# Substitutions in a nanobody against a Chloroflexota cytotoxin

The target was a cytotoxin from Chloroflexota, or possibly one domain of it: MRVARTARFKKAWKHLNEEEKAIARKAIKNLAMDIRYPALRTKKVKGTEYIWEARVSHSLRMTFQIERDTILLRNIGRHDEALERP

The starting nanobody, numbered sequentially like the target: EVQLLESGGGEVQPGGSLRLSCAASGFTFSSYFMSWYRQAPGKQREWVSTIFQGGGTDYAESVKGRFTISRDNAKNTLYLQMSSLRAEDTAVYYCAKMKPGLEVDTDDERDYDYWGQGTLVTVKP

Folding the sequences together gives this model.
């Protein structure tokens, strides 16, 4: 699938250190290959109809939505932060 | 041949409203992200809003709550409904088509391959 990054996602990305960015790149690649990739533990964000959460690491999450053939990345950050503004 | 033609610009008082249109041809309109950009005199072109293939939207903070992007895939037309207009909204507004590719940024003008000629919006001081 194609990947599109929102302005909000890019802003959140700047707060990641280089190790976190490397892990996040791998998670995004896995997501683009298979939304059901087991390590991502993809699930719907509570209280939304179209926003999904994926696990980047123990402490990091990213949120996205699906637009036909495109994964639209919405936010990334610590679990609380990413889900407070998914 | 891809063509994008903006219309609907004009002069308006502060607090007023305008609706911009962008007629698209030469590509499968419904298959692409579409965006509005604007450029004020002497400034860099800035992203305003994006509408996705499925109808989801994203907005620059400066226009959120005042502007609404929409599309009519049957008419191959992109719209921007502008309300609560301010002097700082004065600009040439451009319609842009996202280029094909595996990874893109919605707010990076380098990820757009076709642009309209623009329509001028003037909000009087």
């Amino acid at each position: 699938m194609r990947v599109a990054r929102t302005a909000r996602f890019k802003k959140a990305w700047k707060h990641l250190n280089e190790e976190e960015k490397a892990i996040a790149r791998k998670a995004i690649k896995n997501l683009a290959m298979d939304i059901r990739y087991p390590a991502l533990r993809t699930k719907k964000v509570k209280g939304t109809e179209y926003i999904w959460e994926a696990r980047v690491s123990h402490s990091l999450r990213m949120t996205f939505q699906i637009e036909r053939d495109t994964i639209l990345l919405r936010n990334i950050g610590r679990h609380d932060e990413a889900l407070e503004r998914p | 041949e891809v063509q994008l033609l903006e219309s609907g610009g004009g002069e308006v008082q502060p607090g007023g409203s305008l609706r911009l249109s962008c007629a698209a041809s030469g590509f499968t309109f419904s298959s692409y992200f579409m965006s509005w950009y604007r450029q004020a005199p002497g400034k860099q072109r800035e992203w305003v809003s994006t509408i996705f293939q499925g109808g989801g939207t994203d907005y620059a903070e400066s226009v959120k709550g005042r502007f609404t992007i929409s599309r009519d895939n049957a008419k191959n037309t992109l719209y921007l409904q502008m309300s609560s207009l301010r002097a700082e909204d004065t600009a040439v507004y451009y319609c842009a088509k996202m280029k094909p590719g595996l990874e893109v940024d919605t707010d990076d003008e380098r990820d757009y391959d076709y642009w309209g000629q623009g329509t001028l919006v003037t909000v009087k001081p």

All structures and binding effects described here were predicted by computation, and none was measured.

Variant 1. L102->F changed a residue in the nanobody's CDR3 loop whose backbone hydrogen-bonded with that of target V3. Predicted binding was about the same, and the starting design remained the incumbent, the best so far. F102 kept the bond and lay against target M1 and R2. The backbone pairing, which either residue can supply, probably mattered more than the added contact.

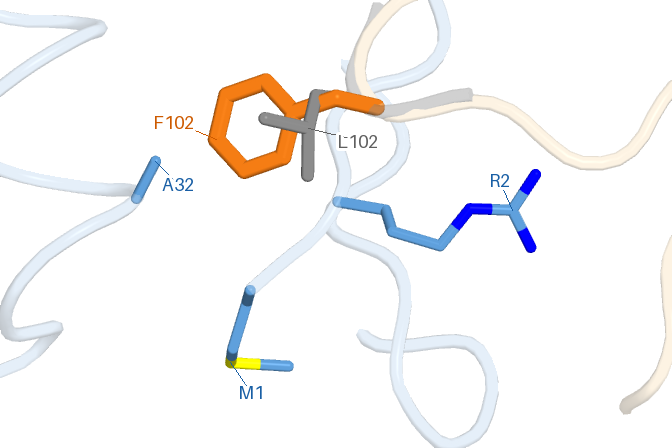
L102->F near target M1, R2 and A32, with the old side chain gray, the new one orange and target residues blue. Dashes in these pictures mark polar contacts in a single prediction; the discussion ignores those that don't recur across predictions.

Variant 2. F52->E put an acid in CDR2, where the phenyl ring had rested against target E67 and L72. The variant was far inferior by the score and was dropped. No reliable bound arrangement emerged. A carboxylate would plausibly be repelled by E67 and make a poor partner for nonpolar L72.

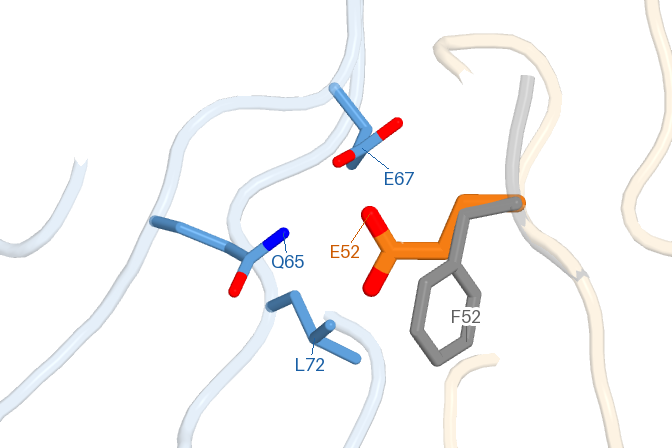
F52->E laid onto the earlier design's pose, with target Q65, E67 and L72.

Variant 3. D107->S removed a CDR3 charge from a residue that touched target A7 and formed a salt bridge with target K10. Predicted binding hardly moved, so the incumbent stayed. S107 still touched A7, but its bridge to K10 was gone, as was that of binder D105. These charge pairs apparently added little, perhaps because water competes well for charged groups.

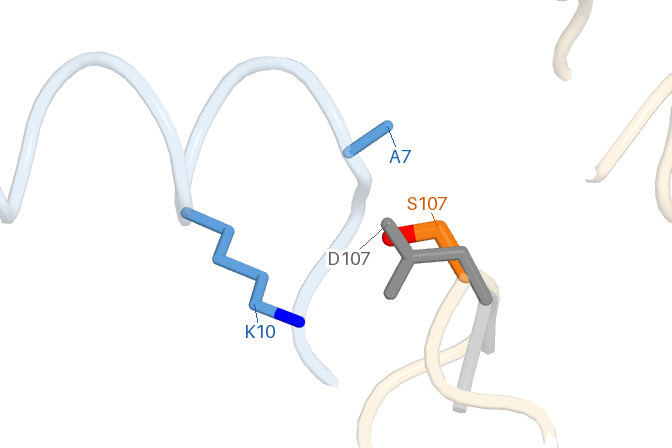
D107->S beside target A7 and K10.

Variant 4. S30->W enlarged a CDR1 residue whose backbone hydrogen-bonded to target R68. The variant came out roughly level with the incumbent and was not kept. W30 leaned on R68 without the hydrogen bond, so one modest interaction may simply have replaced another.

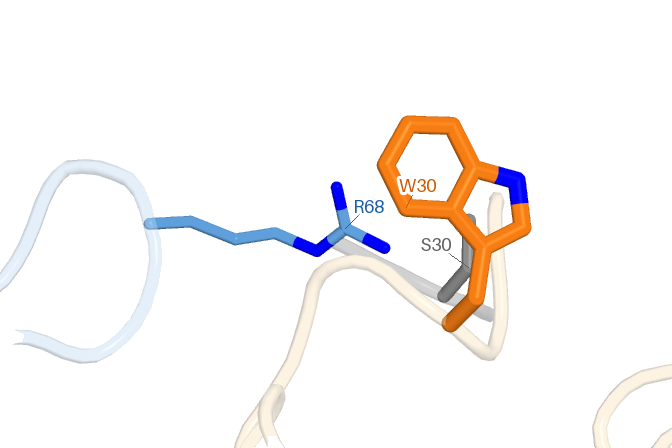
S30->W beside target R68.

Variant 5. D108->W placed a large aromatic group at a CDR3 position that only grazed target K10. Predicted binding was much weaker, and D108 was retained. The variant could not be placed on the target with confidence, and the slight original contact does not explain the loss. The aspartate may have supported the loop's shape, or tryptophan may not have fitted.

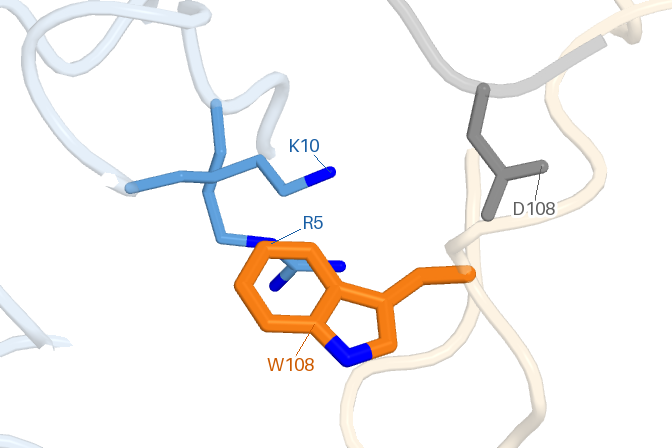
D108->W laid onto the earlier design's pose, with target R5 and K10.

Variant 6. G55->N added a side chain in CDR2, where glycine made only faint contact with target E67. Predicted binding was stronger, and this variant became the incumbent. N55 settled against target Y50, while its backbone formed a hydrogen bond to E67. The gain likely came from engaging a patch that glycine had left almost unused.

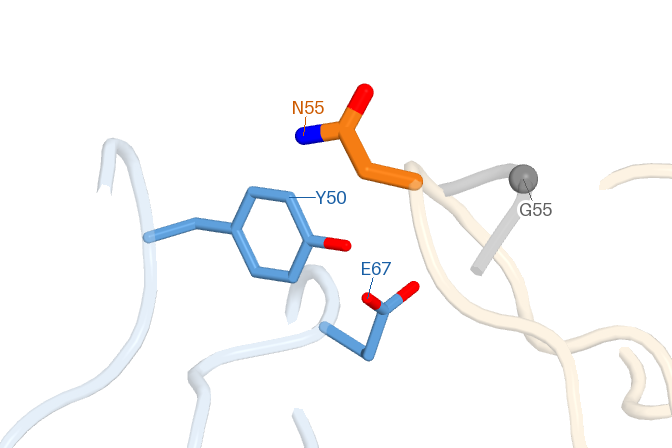
G55->N with target Y50 and E67.

Variant 7. T106->I exchanged a polar CDR3 side chain for a nonpolar one. Threonine had hydrogen-bonded to the backbone of target R5 through both its own backbone and its hydroxyl. The variant was superior by the score and took over as incumbent, carrying N55 with it. I106 preserved the backbone pairing and nestled against target R5 and T6, and binder D107 gained contact with target K10. Better packing seems to have outweighed the lost hydroxyl bond.

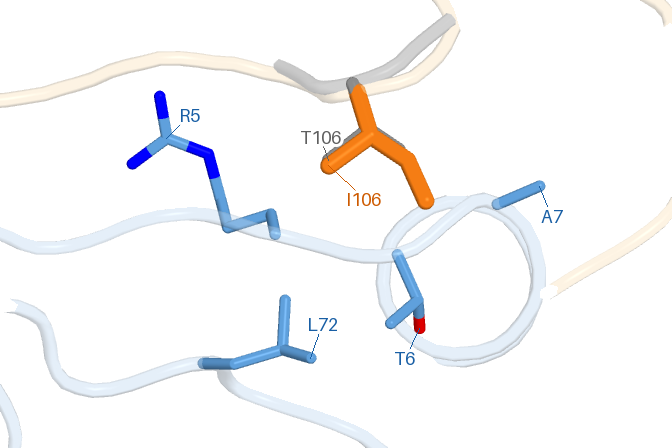
T106->I among target R5, T6, A7 and L72.

Variant 8. D58->E lengthened a CDR2 acid that scarcely reached target T6 and A7. There was no clear change in predicted binding, and D58 stayed. E58 contacted T6 and formed a salt bridge with target R74, but binder Q53 lost its backbone hydrogen bond to target E67. The changes may have cancelled, which is why a new contact should be judged alongside the rest of the interface.

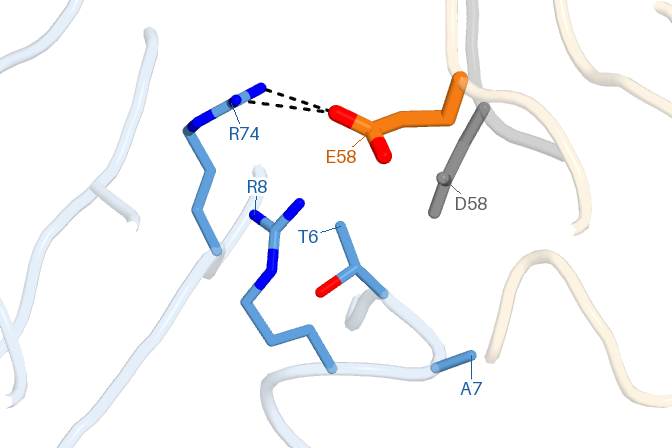
D58->E with target T6, A7, R8 and R74.

Variant 9. G101->P constrained a CDR3 position whose backbone hydrogen-bonded to target R2. Far weaker predicted binding ruled the variant out. P101 lacked that bond and only brushed R2. Proline has no amide hydrogen and cannot adopt many of glycine's backbone angles, so it probably distorted the approach to the segment that paired with the target's strand.

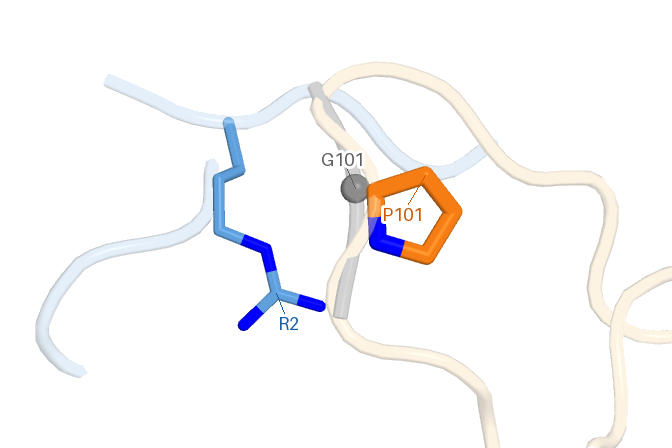
G101->P beside target R2.

Variant 10. Q53->L replaced a CDR2 amide with a hydrocarbon. In the incumbent, Q53 lay against target E67 and R68 and bonded to E67 through its backbone. The substitution gave stronger predicted binding and joined N55 and I106 in a new incumbent. L53 made the same contacts, but neighbouring N55 gained contact with E67 and hydrogen bonds to target Q65 and the backbone of target I66. Binder K99 lost a backbone bond to target R2. Leucine may have helped indirectly, by seating CDR2 more snugly.

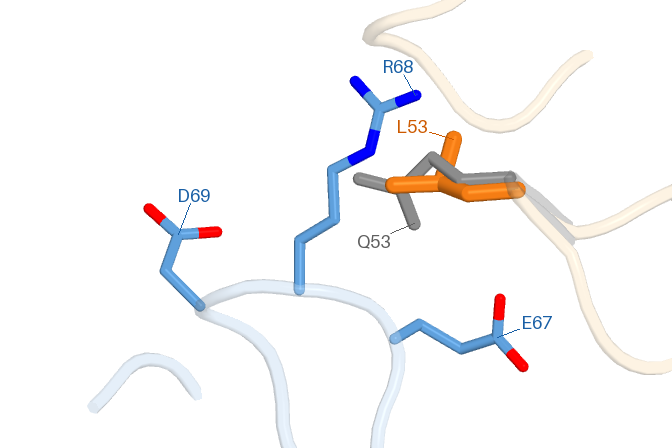
Q53->L with target E67, R68 and D69.

Variant 11. F33->N put a small polar residue in CDR1, where the ring had covered target E67 and T70. By the score it was far inferior, and F33 was kept. N33 hardly reached T70, binder L53 lost its contacts with E67, and binder N55 left target Y50, although binder G56 gained a backbone bond to E67. The ring likely both filled space and steadied the adjacent CDR2 loop.

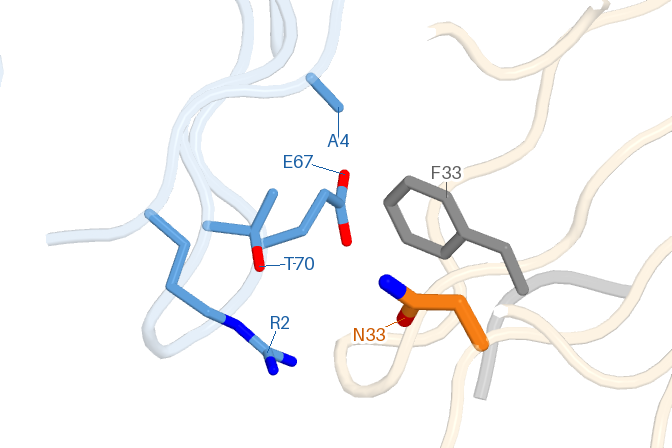
F33->N with target R2, A4, E67 and T70.

Variant 12. F52->W enlarged the CDR2 ring that sat against target E67 and L72. Predicted binding became much weaker, leaving the incumbent in place. W52 touched the same residues and framework W47 gained contact with target A7, but binder N55 lost hydrogen bonds to target Q65, I66 and E67. The bulkier ring probably displaced the loop. Together with the glutamate result, this suggested that both size and chemistry mattered here.

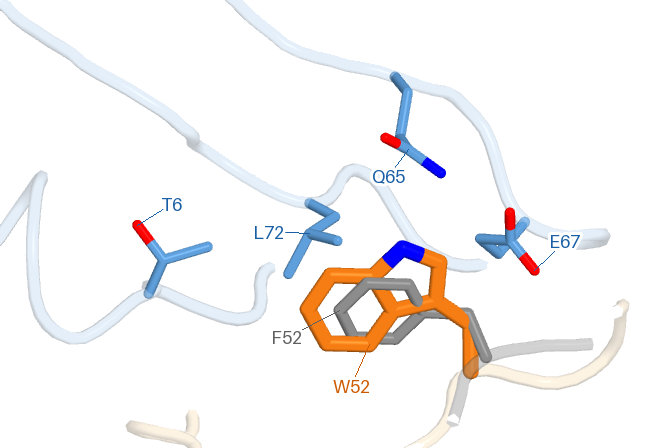
F52->W among target T6, Q65, E67 and L72.

Variant 13. G56->A added a methyl group to a CDR2 residue lightly touching target Y50. The variant proved far inferior by the score and was set aside. A56 skimmed target Q65 and E67, and binder W47 met target A7, while binder N55 lost its contact with Y50 and its bonds to target Q65 and I66. The loop may have needed glycine's small size or backbone freedom to position N55.

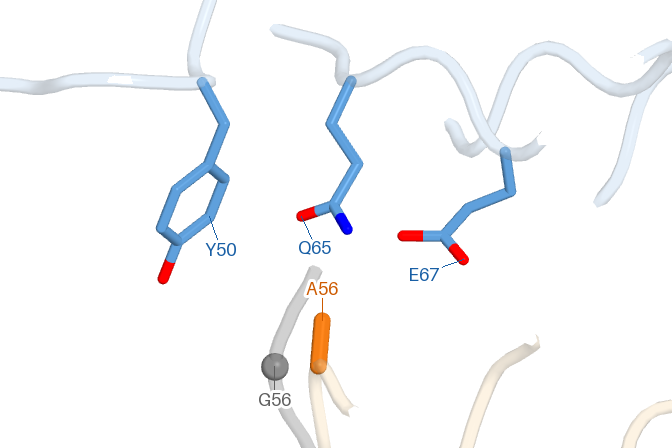
G56->A near target Y50, Q65 and E67.

Variant 14. I106->L moved the branch point of a CDR3 residue that touched target T6 and paired with the backbone of target R5. Predicted binding was essentially unchanged, and I106 remained. L106 kept both interactions and also reached target L72. The position appeared to accept either shape of medium-sized nonpolar side chain.

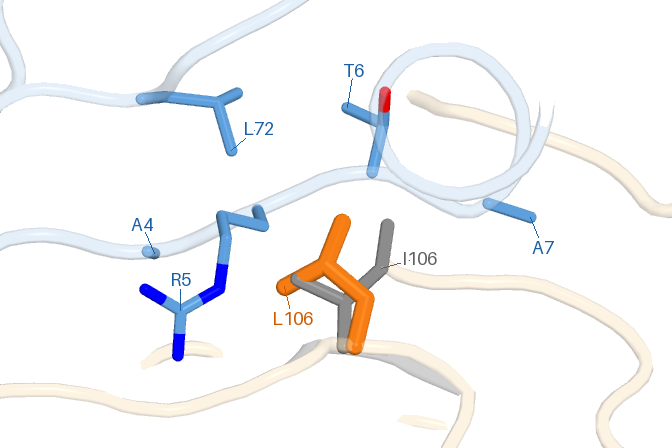
I106->L with target A4, R5, T6, A7 and L72.

Variant 15. N55->G restored the starting residue in CDR2. The asparagine by now rested against target Y50 and E67 and hydrogen-bonded with target Q65, I66 and E67. Predicted binding was far weaker, so the incumbent held. G55 made no lasting contact with the target, though binder W47 gained one with target A7. This large loss, set against the more moderate gain in variant 6, suggested that N55 had become more valuable as its contacts grew.

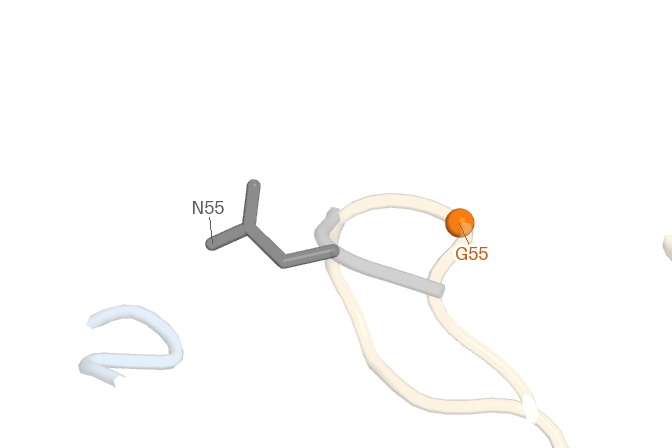
N55->G, with the old binder laid onto the new pose.

Variant 16. G54->Q gave a long polar side chain to a CDR2 residue whose backbone bonded to target E67. The result was a near tie, and G54 was retained. Q54 kept that bond, lay along target R68 and hydrogen-bonded to its backbone. However, binder L53 and N55 no longer packed against E67, and N55 lost its bond to target I66. The new contacts seem to have come at the neighbours' expense.

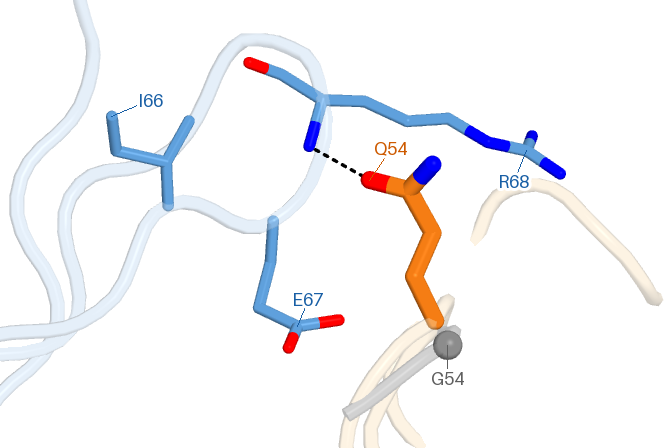
G54->Q beside target I66, E67 and R68.

Variant 17. L102->D introduced a charge at the CDR3 position that paired with the backbone of target V3. Predicted binding stayed about level, and the incumbent was unchanged. D102 made the same backbone bond. Since aliphatic, aromatic and acidic residues had fared alike here, the side chain probably contributed little.

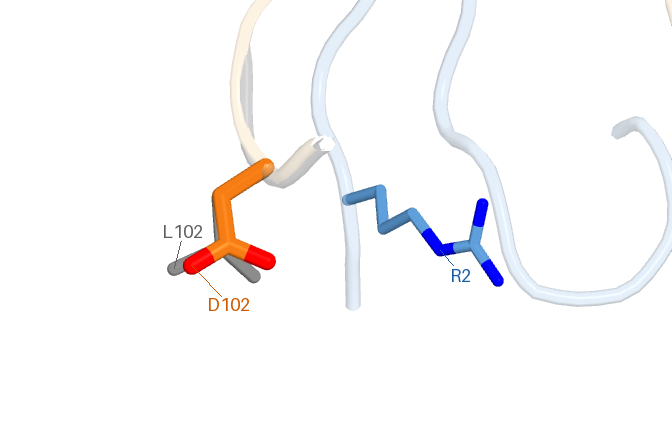
L102->D near target R2.

The best design overall was variant 10, which carried Q53->L + G55->N + T106->I. Its predicted binding was far stronger than that of the starting nanobody, and its interface was modelled with confidence.

Its sequence: EVQLLESGGGEVQPGGSLRLSCAASGFTFSSYFMSWYRQAPGKQREWVSTIFLGNGTDYAESVKGRFTISRDNAKNTLYLQMSSLRAEDTAVYYCAKMKPGLEVDIDDERDYDYWGQGTLVTVKP

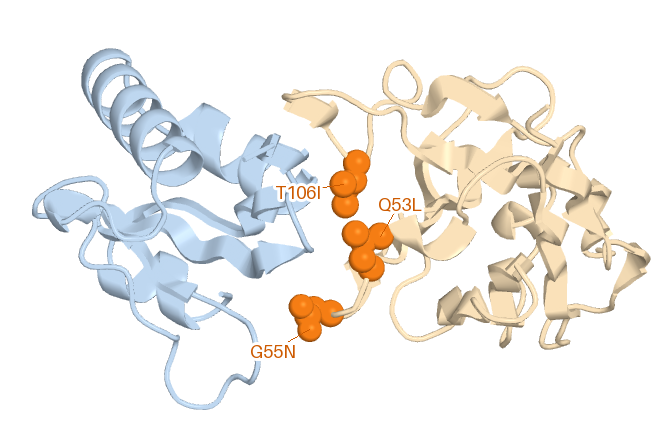
The final complex, with the target pale blue, the binder pale orange and the side chains that differ from the start as orange spheres.

The predictions favored a binder that held two stretches of this target. Along the strand at target V3 to R5, binder residues 102, 104 and 106 paired backbone to backbone. Position 102 tolerated varied side chains, whereas 106 did best with nonpolar isoleucine or leucine. Binder E103, D105 and D107 complemented target R5 and K10, although the bridges to K10 could be lost at little predicted cost.

Around target Y50 and Q65 to L72, the predictions favored phenylalanine at binder positions 33 and 52, leucine at 53, a hydrogen-bonding asparagine at 55 and glycine at 56. They disfavored an acid or a larger ring at 52, a small polar residue at 33, glycine at 55, even a methyl at 56, proline at 101 and tryptophan at 108. New contacts at 30, 54 and 58 brought no net predicted benefit, and each came with the loss of existing ones.